The target is the Gcp-like domain-containing protein from Thermus.

Target sequence: MWVLGMDTATAHLALGLWNGERGVERVLKVDRRHEEKLFPALKDLLAEAGVDKREVRLLAVGLGPGSYTGLRMAIAAGEGMGLGLSAQVVGVSSLLAAAWPHLGPEPLTVAFRLRNGLFYAATYQRLGKEVRVLMLERKVEALPPGPHLLDPPPSGLALAQLGLERGGPVEPVYL

Starting minibinder sequence: MEEKKSKLRKSLEKFGIDNSSKKLKNKIEFFEKLSKFKSKEEMIEYGKKKGMSDSELKNLFIKGQ

Predicted complex (target, then binder):
């Protein structure tokens, strides 16, 4: 069983395929050309993994925050593929997916910059297999002291892995 | 007068996903249309016109911004 992760909420197109043991991923900087780039990039990723699209049984869609139009287009594409492939569609935090590859035993704040000078941020810590949320994702005026990453792209592999382990309703975060 | 296929539907078809069934066509076009509205009122009116339930309409209005 394969899981597809995809995020089109940012200036990047993040894709990943994961089967519980191995996976592949791709991140492209597309600057509002997500619709044009999504399906060609997905076709290339499936070919790279040697995976037929009908082996995808779960689609994990990044929930933002992101542009209103970009998020709804991504959800429409995810839902369309889900029905066409008879796959379940779940939502995953784009911020958590961006943080995931960077998490370690030291607390790390990961943030997206918002218009008006605010941040959408959370603080995470990975202890073995467990990931602790030290600050729930929220809008903040300033980042807490300590290490942080600003505007990292979401990881497509993280989207797929998180979708499998903790995917939820498709409820996007609009700015 | 031939029905014009949406950009997303063309892309899905090219990807190899048959979306000619009425159910799949309507759902794809509905979400694609929703991406173009600028207000909750327009989205609600369109959703009601398309027969959405109250719970489906509620899912369109996600707070947290």
């Amino acid at each position: 069983m394969w899981v597809l992760g995809m995020d089109t909420a940012t200036a990047h197109l993040a894709l990943g395929l994961w089967n519980g043991e191995r996976g592949v991923e791709r991140v492209l900087k597309v600057d509002r050309r997500h619709e044009e780039k999504l399906f060609p990039a997905l076709k290339d990723l499936l070919a790279e993994a040697g995976v037929d699209k009908r082996e995808v049984r779960l689609l994990a869609v990044g929930l933002g925050p992101g542009s209103y139009t970009g998020l709804r287009m991504a959800i429409a594409a995810g839902e369309g593929m889900g029905l066409g492939l008879s796959a379940q569609v779940v939502g995953v935090s784009s911020l958590l997916a961006a943080a995931w590859p960077h998490l370690g035993p030291e607390p790390l704040t990961v943030a997206f910059r918002l218009r008006n000078g605010l941040f959408y941020a959370a603080t995470y810590q990975r202890l073995g297999k467990e990931v602790r949320v030290l600050m729930l994702e929220r809008k903040v005026e300033a980042l807490p002291p300590g290490p942080h990453l600003l505007d990292p792209p979401p990881s497509g592999l993280a989207l797929a892995q998180l979708g499998l382990e903790r995917g939820g309703p498709v409820e996007p975060v609009y700015l | 007068m031939e029905e014009k296929k949406s950009k997303l539907r063309k892309s899905l078809e090219k990807f190899g996903i048959d979306n000619s069934s009425k159910k799949l066509k309507n759902k794809i076009e509905f979400f694609e249309k929703l991406s173009k509205f600028k207000s909750k009122e327009e989205m609600i009116e369109y959703g009601k016109k398309k027969g959405m339930s109250d719970s489906e309409l509620k899912n369109l209005f996600i707070k947290g911004q």

All structures and outcomes here are computed rather than measured, with each effect judged by comparing predicted interfaces.

What does L8A/I28G do to the binder, whose L8 in helix 1 lies against target F39, A76 and A77, and whose I28 in helix 2 meets target G80? It is predicted to weaken binding, so the starting design remains the parent sequence. The candidate cannot be placed reliably on the target. Both substitutions remove nonpolar surface, and glycine may also loosen the helix.

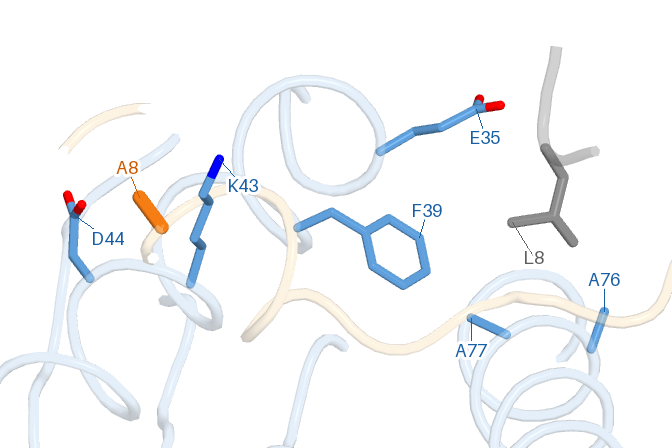
L8A laid onto the earlier pose near target F39, A76 and A77, with the old side chain gray, the new one orange and target residues blue. Throughout, dashed lines are the polar contacts of just the one model drawn; the text follows the consensus of the predictions, so the two can differ.

How does S11N/I28H fare, given that binder S11 rests on target F39 and binder I28 on target G80? The modelled interaction gets weaker, and the binder's position becomes uncertain. Larger polar groups may fit poorly against these nonpolar spots, though either substitution could be responsible.

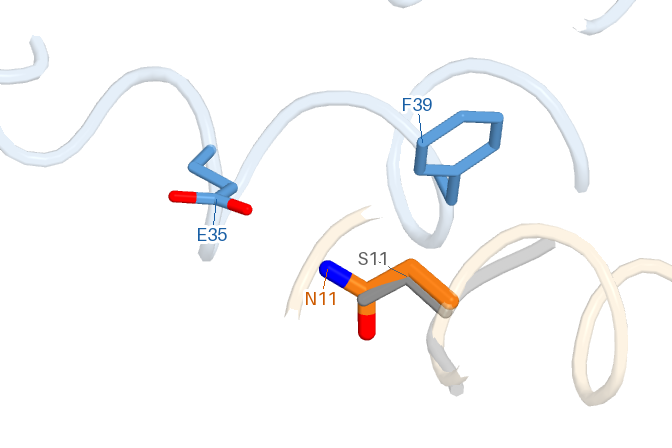
S11N beside target E35 and F39.

Binder F15 sits among target F39, L42, L46 and K53, while the binder's terminal Q65 only grazes target K139, Y174 and L175. What follows from F15P/Q65Y? A predicted loss, with no dependable placement. Proline is the likelier cause, since it removes an aromatic ring and tends to break helices, but it is not tested alone.

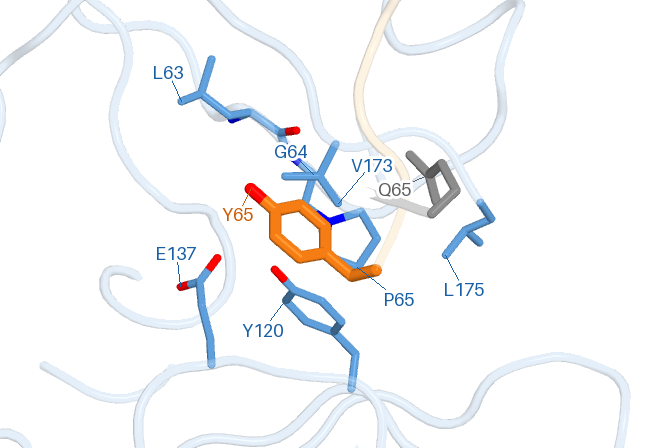
Q65Y laid onto the earlier pose near target Y120, V173 and L175.

What about F31Y/S35N in helix 2, where binder F31 touches target A76 and E79, and binder S35 touches target R72? This pair is predicted to strengthen binding and gives the new parent sequence. Y31 keeps the ring's contacts, reaches target L83 and hydrogen-bonds to target E79. N35 meets target Y68 and R72, with a backbone hydrogen bond to Y68. The added polar bonds may outweigh the contacts that fade at binder I28 and M43.

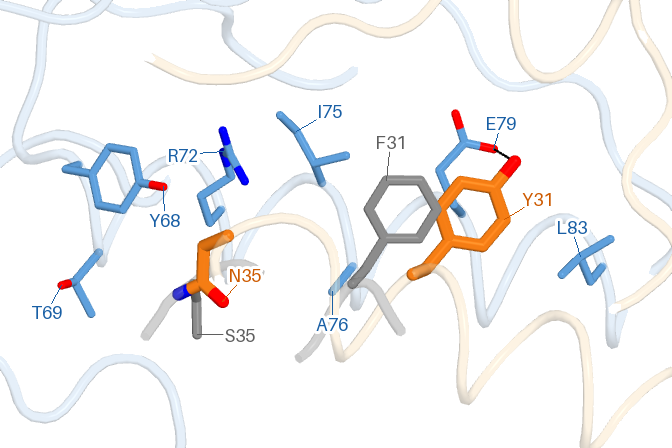
F31Y/S35N with target Y68, R72, A76, E79 and L83.

Binder L24 leans on target L83, and binder I28 now only brushes target G80 and L83. Does L24I/I28V matter? The modelled interaction gets stronger, and both substitutions are carried forward. I24 holds target L83, while V28 lightly touches target A76 and G80. Binder F15 gains target M81 and binder K23 gains target L83, although binder N35 loses some contacts. The helices may be settling a little differently.

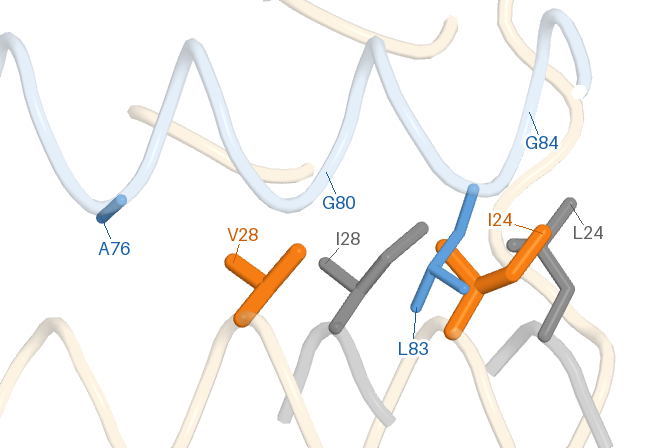
L24I/I28V near target A76, G80 and L83.

What happens with L8F, when binder L8 nestles among target F39, M73, A76 and A77 and makes a backbone hydrogen bond to target E35? Affinity is expected to fall sharply, and no trustworthy pose emerges. The ring is probably too bulky or rigid for the space leucine occupies.

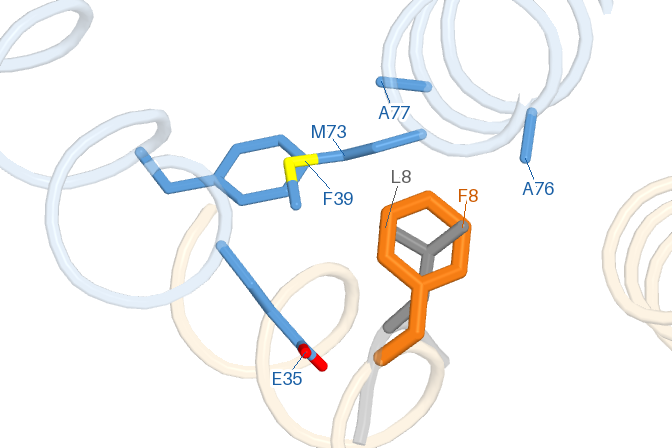
L8F among target F39, M73, A76 and A77.

Binder V28 skims target A76 and G80, and binder L34 skims target R72 and P172. How much can V28M/L34E change? It brings a large predicted loss. M28 presses on target A76, E34 scarcely reaches target Y68, and contacts from binder F15 to target M81 and binder N59 to target E171 disappear. The longer methionine or the new charge may disturb the surrounding fit.

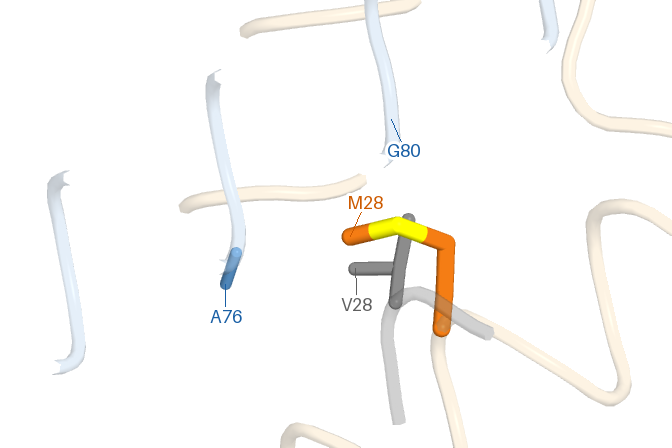
V28M facing target A76 and G80.

And V28A/I62L, which trims that same valine and alters a binder loop residue lying on target Y68, P172 and Y174? The modelled interaction gets much weaker. With the pose unresolved, there are no new contacts to read, but a gap at position 28 or altered branching at 62 could contribute.

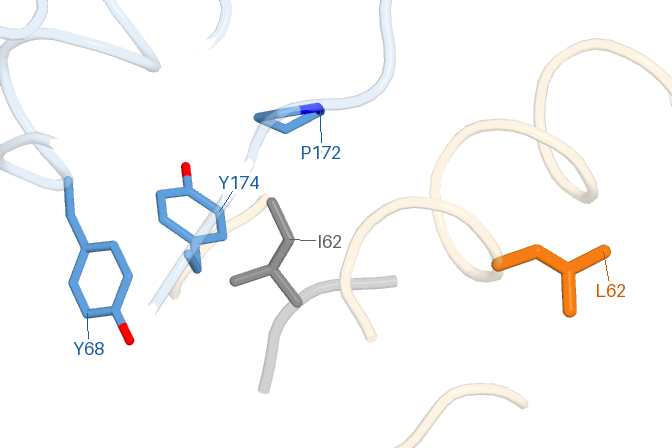
I62L laid onto the earlier pose beside target Y68, P172 and Y174.

What comes of K23V/L34A, with binder K23 resting on target L83 and binder L34 at the fringe of target R72 and P172? It is expected to reduce affinity. Neither new residue keeps a steady hold on the target, and binder N59 loses target E171. Shorter side chains apparently cannot span the distance, and contacts gained elsewhere do not compensate.

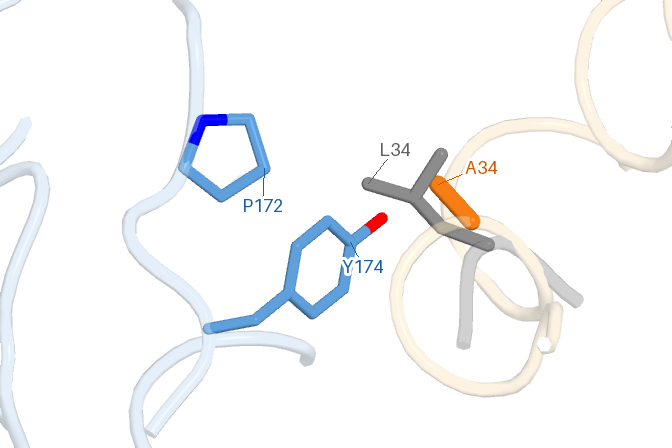
L34A near target P172 and Y174.

Binder E32 makes a backbone hydrogen bond to target R72, and in the starting design it lies close to the like charge of target E35. What does E32L do? It yields a predicted gain and joins the parent sequence. L32 keeps the backbone bond and adds contacts with target M73 and A76, while binder L34 and N35 settle against target Y68 and R72, respectively. This nonpolar patch probably suits leucine better than a carboxylate, which is costly to remove from water.

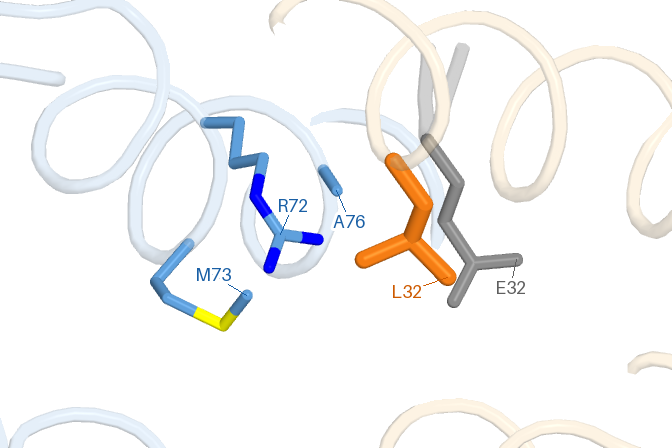
E32L beside target R72, M73 and A76.

How does K27R/Y31K turn out, where binder K27 forms a salt bridge with target E79 and touches target L83, and binder Y31 covers target I75, A76 and E79? Binding is predicted to weaken greatly. Both new residues keep the same partners, though binder K23 and N35 each lose a contact. A flexible, charged lysine may be a poor stand-in for a ring over nonpolar surface.

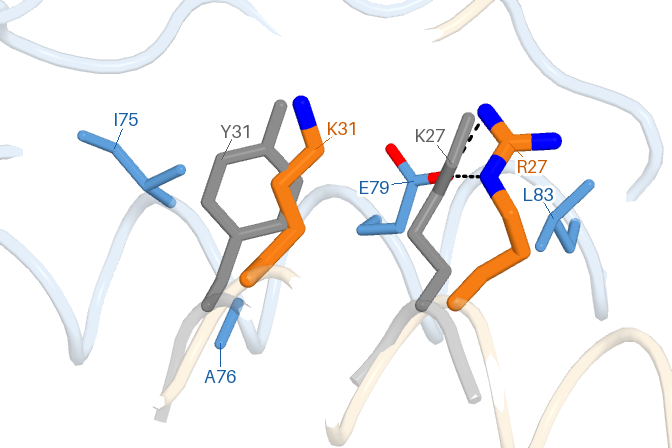
K27R/Y31K with target I75, A76, E79 and L83.

Then what of K27R alone, replacing the lysine that meets target E79 and L83? This too is a predicted loss, but a smaller one, suggesting that Y31K adds harm of its own. Arginine preserves the salt bridge and the packing, so the contacts do not explain the decline.

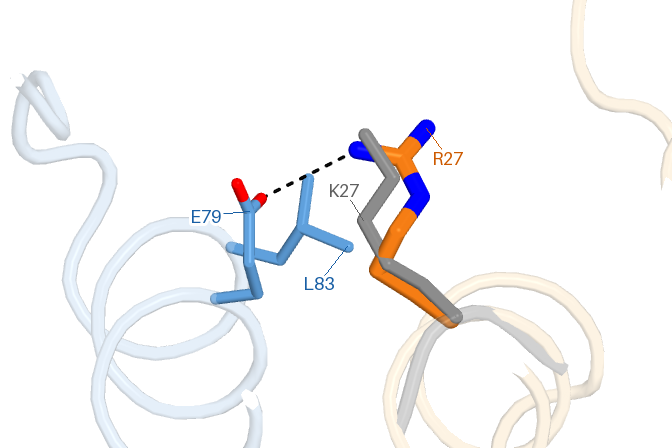
K27R beside target E79 and L83.

What if the candidate is K27R/L60I, changing that lysine along with binder L60, a loop residue in faint contact with target Y68, V170 and P172? The pair is expected to enhance affinity, and both enter the parent sequence. R27 retains the salt bridge, and I60 now sits against target P172. Since K27R alone is unfavorable, the gain points to L60I in this setting, perhaps because its branching fits the proline ring.

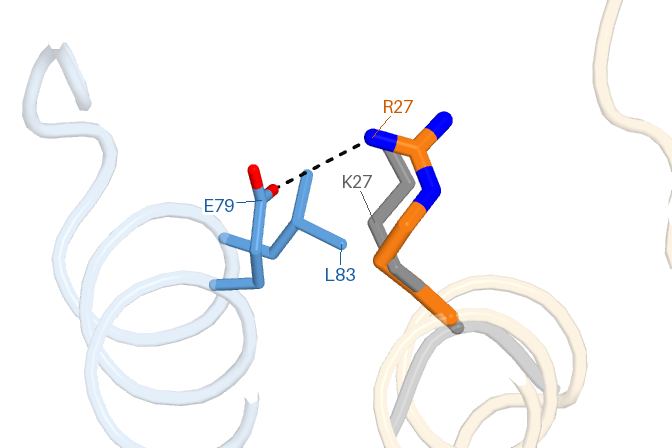
K27R in the K27R/L60I candidate, with target E79 and L83.

Binder I24 touches target L83, while binder N35 now contacts target Y68, T69 and R72 and hydrogen-bonds to T69. Where does I24L/N35F lead? To a far weaker modelled interaction, in a different pose. L24 moves to target R72 and M73, and F35 to target L42, K53, M81 and L85. Trading a hydrogen-bonding amide for a ring may favor the patch that binder F15 normally occupies.

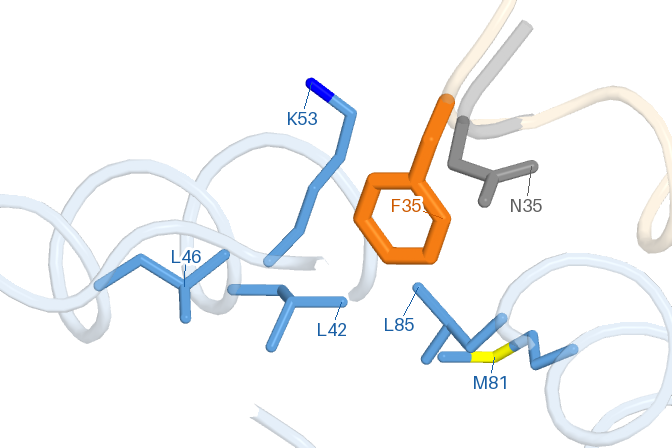
N35F near target L42, K53, M81 and L85, with the old binder laid onto the new pose.

What does V28I/Y31F do, restoring two starting residues where binder V28 grazes target A76 and G80 and binder Y31 covers target I75, A76 and E79? Predicted binding is about unchanged, and the parent sequence stays. I28 meets target G80, F31 keeps the ring's partners, and binder L32 loses target M73. The tyrosine hydroxyl seems dispensable here, unless the two substitutions offset each other.

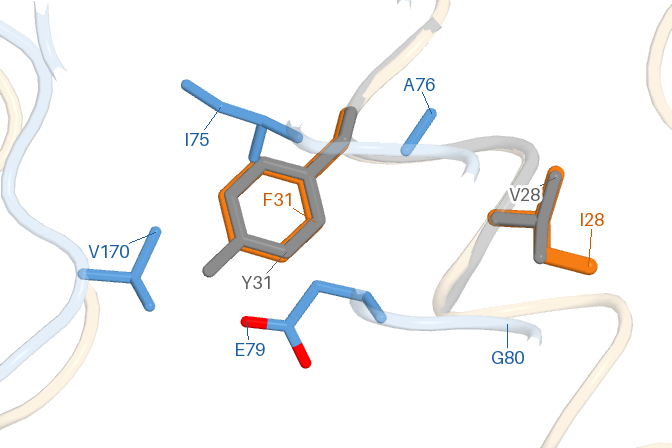
V28I/Y31F near target I75, A76, E79 and G80.

What is the effect of R27N/K63I, with binder R27 salt-bridged to target E79 and touching target L83, and binder K63 lying on target Y174? The predicted loss is large. N27 keeps target L83 and I63 keeps target Y174, but the salt bridge is gone, as is binder N35's hydrogen bond to target T69. The missing charge pair is a plausible cause, though K63I may share the blame.

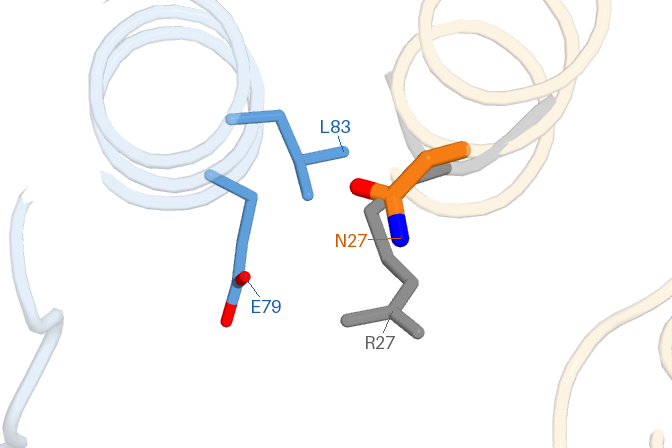
R27N beside target E79 and L83.

The best design carries L24I/K27R/I28V/F31Y/E32L/S35N/L60I, and its confidently modelled interaction is predicted to be far stronger than that of the start.

Its sequence: MEEKKSKLRKSLEKFGIDNSSKKIKNRVEFYLKLNKFKSKEEMIEYGKKKGMSDSELKNIFIKGQ

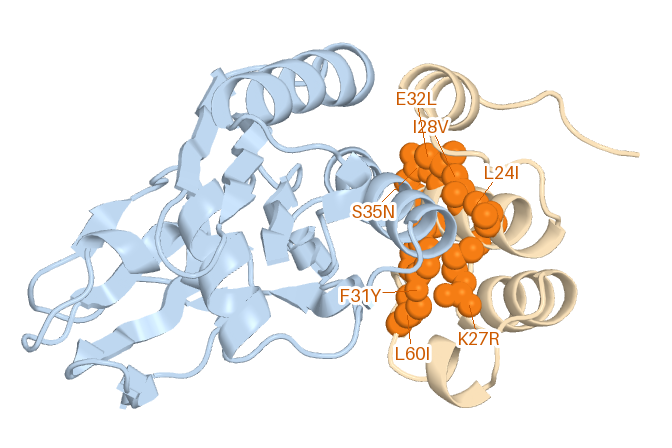
The final complex, with the target pale blue, the binder pale orange and side chains that differ from the start as orange spheres.

So what does this target want from a binder? The predictions favor nonpolar side chains around target F39 and M81, supplied by binder L8, L12, F15 and I17. Along binder helix 2, they favor leucine at 32 against target M73 and A76, an aromatic ring at 31, and a positive charge at 27 facing target E79. Paired substitutions also support valine or isoleucine at binder position 28, asparagine at 35 near target T69, and isoleucine at 60 against target P172.

The predictions disfavor phenylalanine at binder position 8. Less certainly, because these substitutions come in pairs, they also argue against proline at 15, lysine at 31, a ring at 35, a short neutral residue at 27, and very small or longer side chains at 28.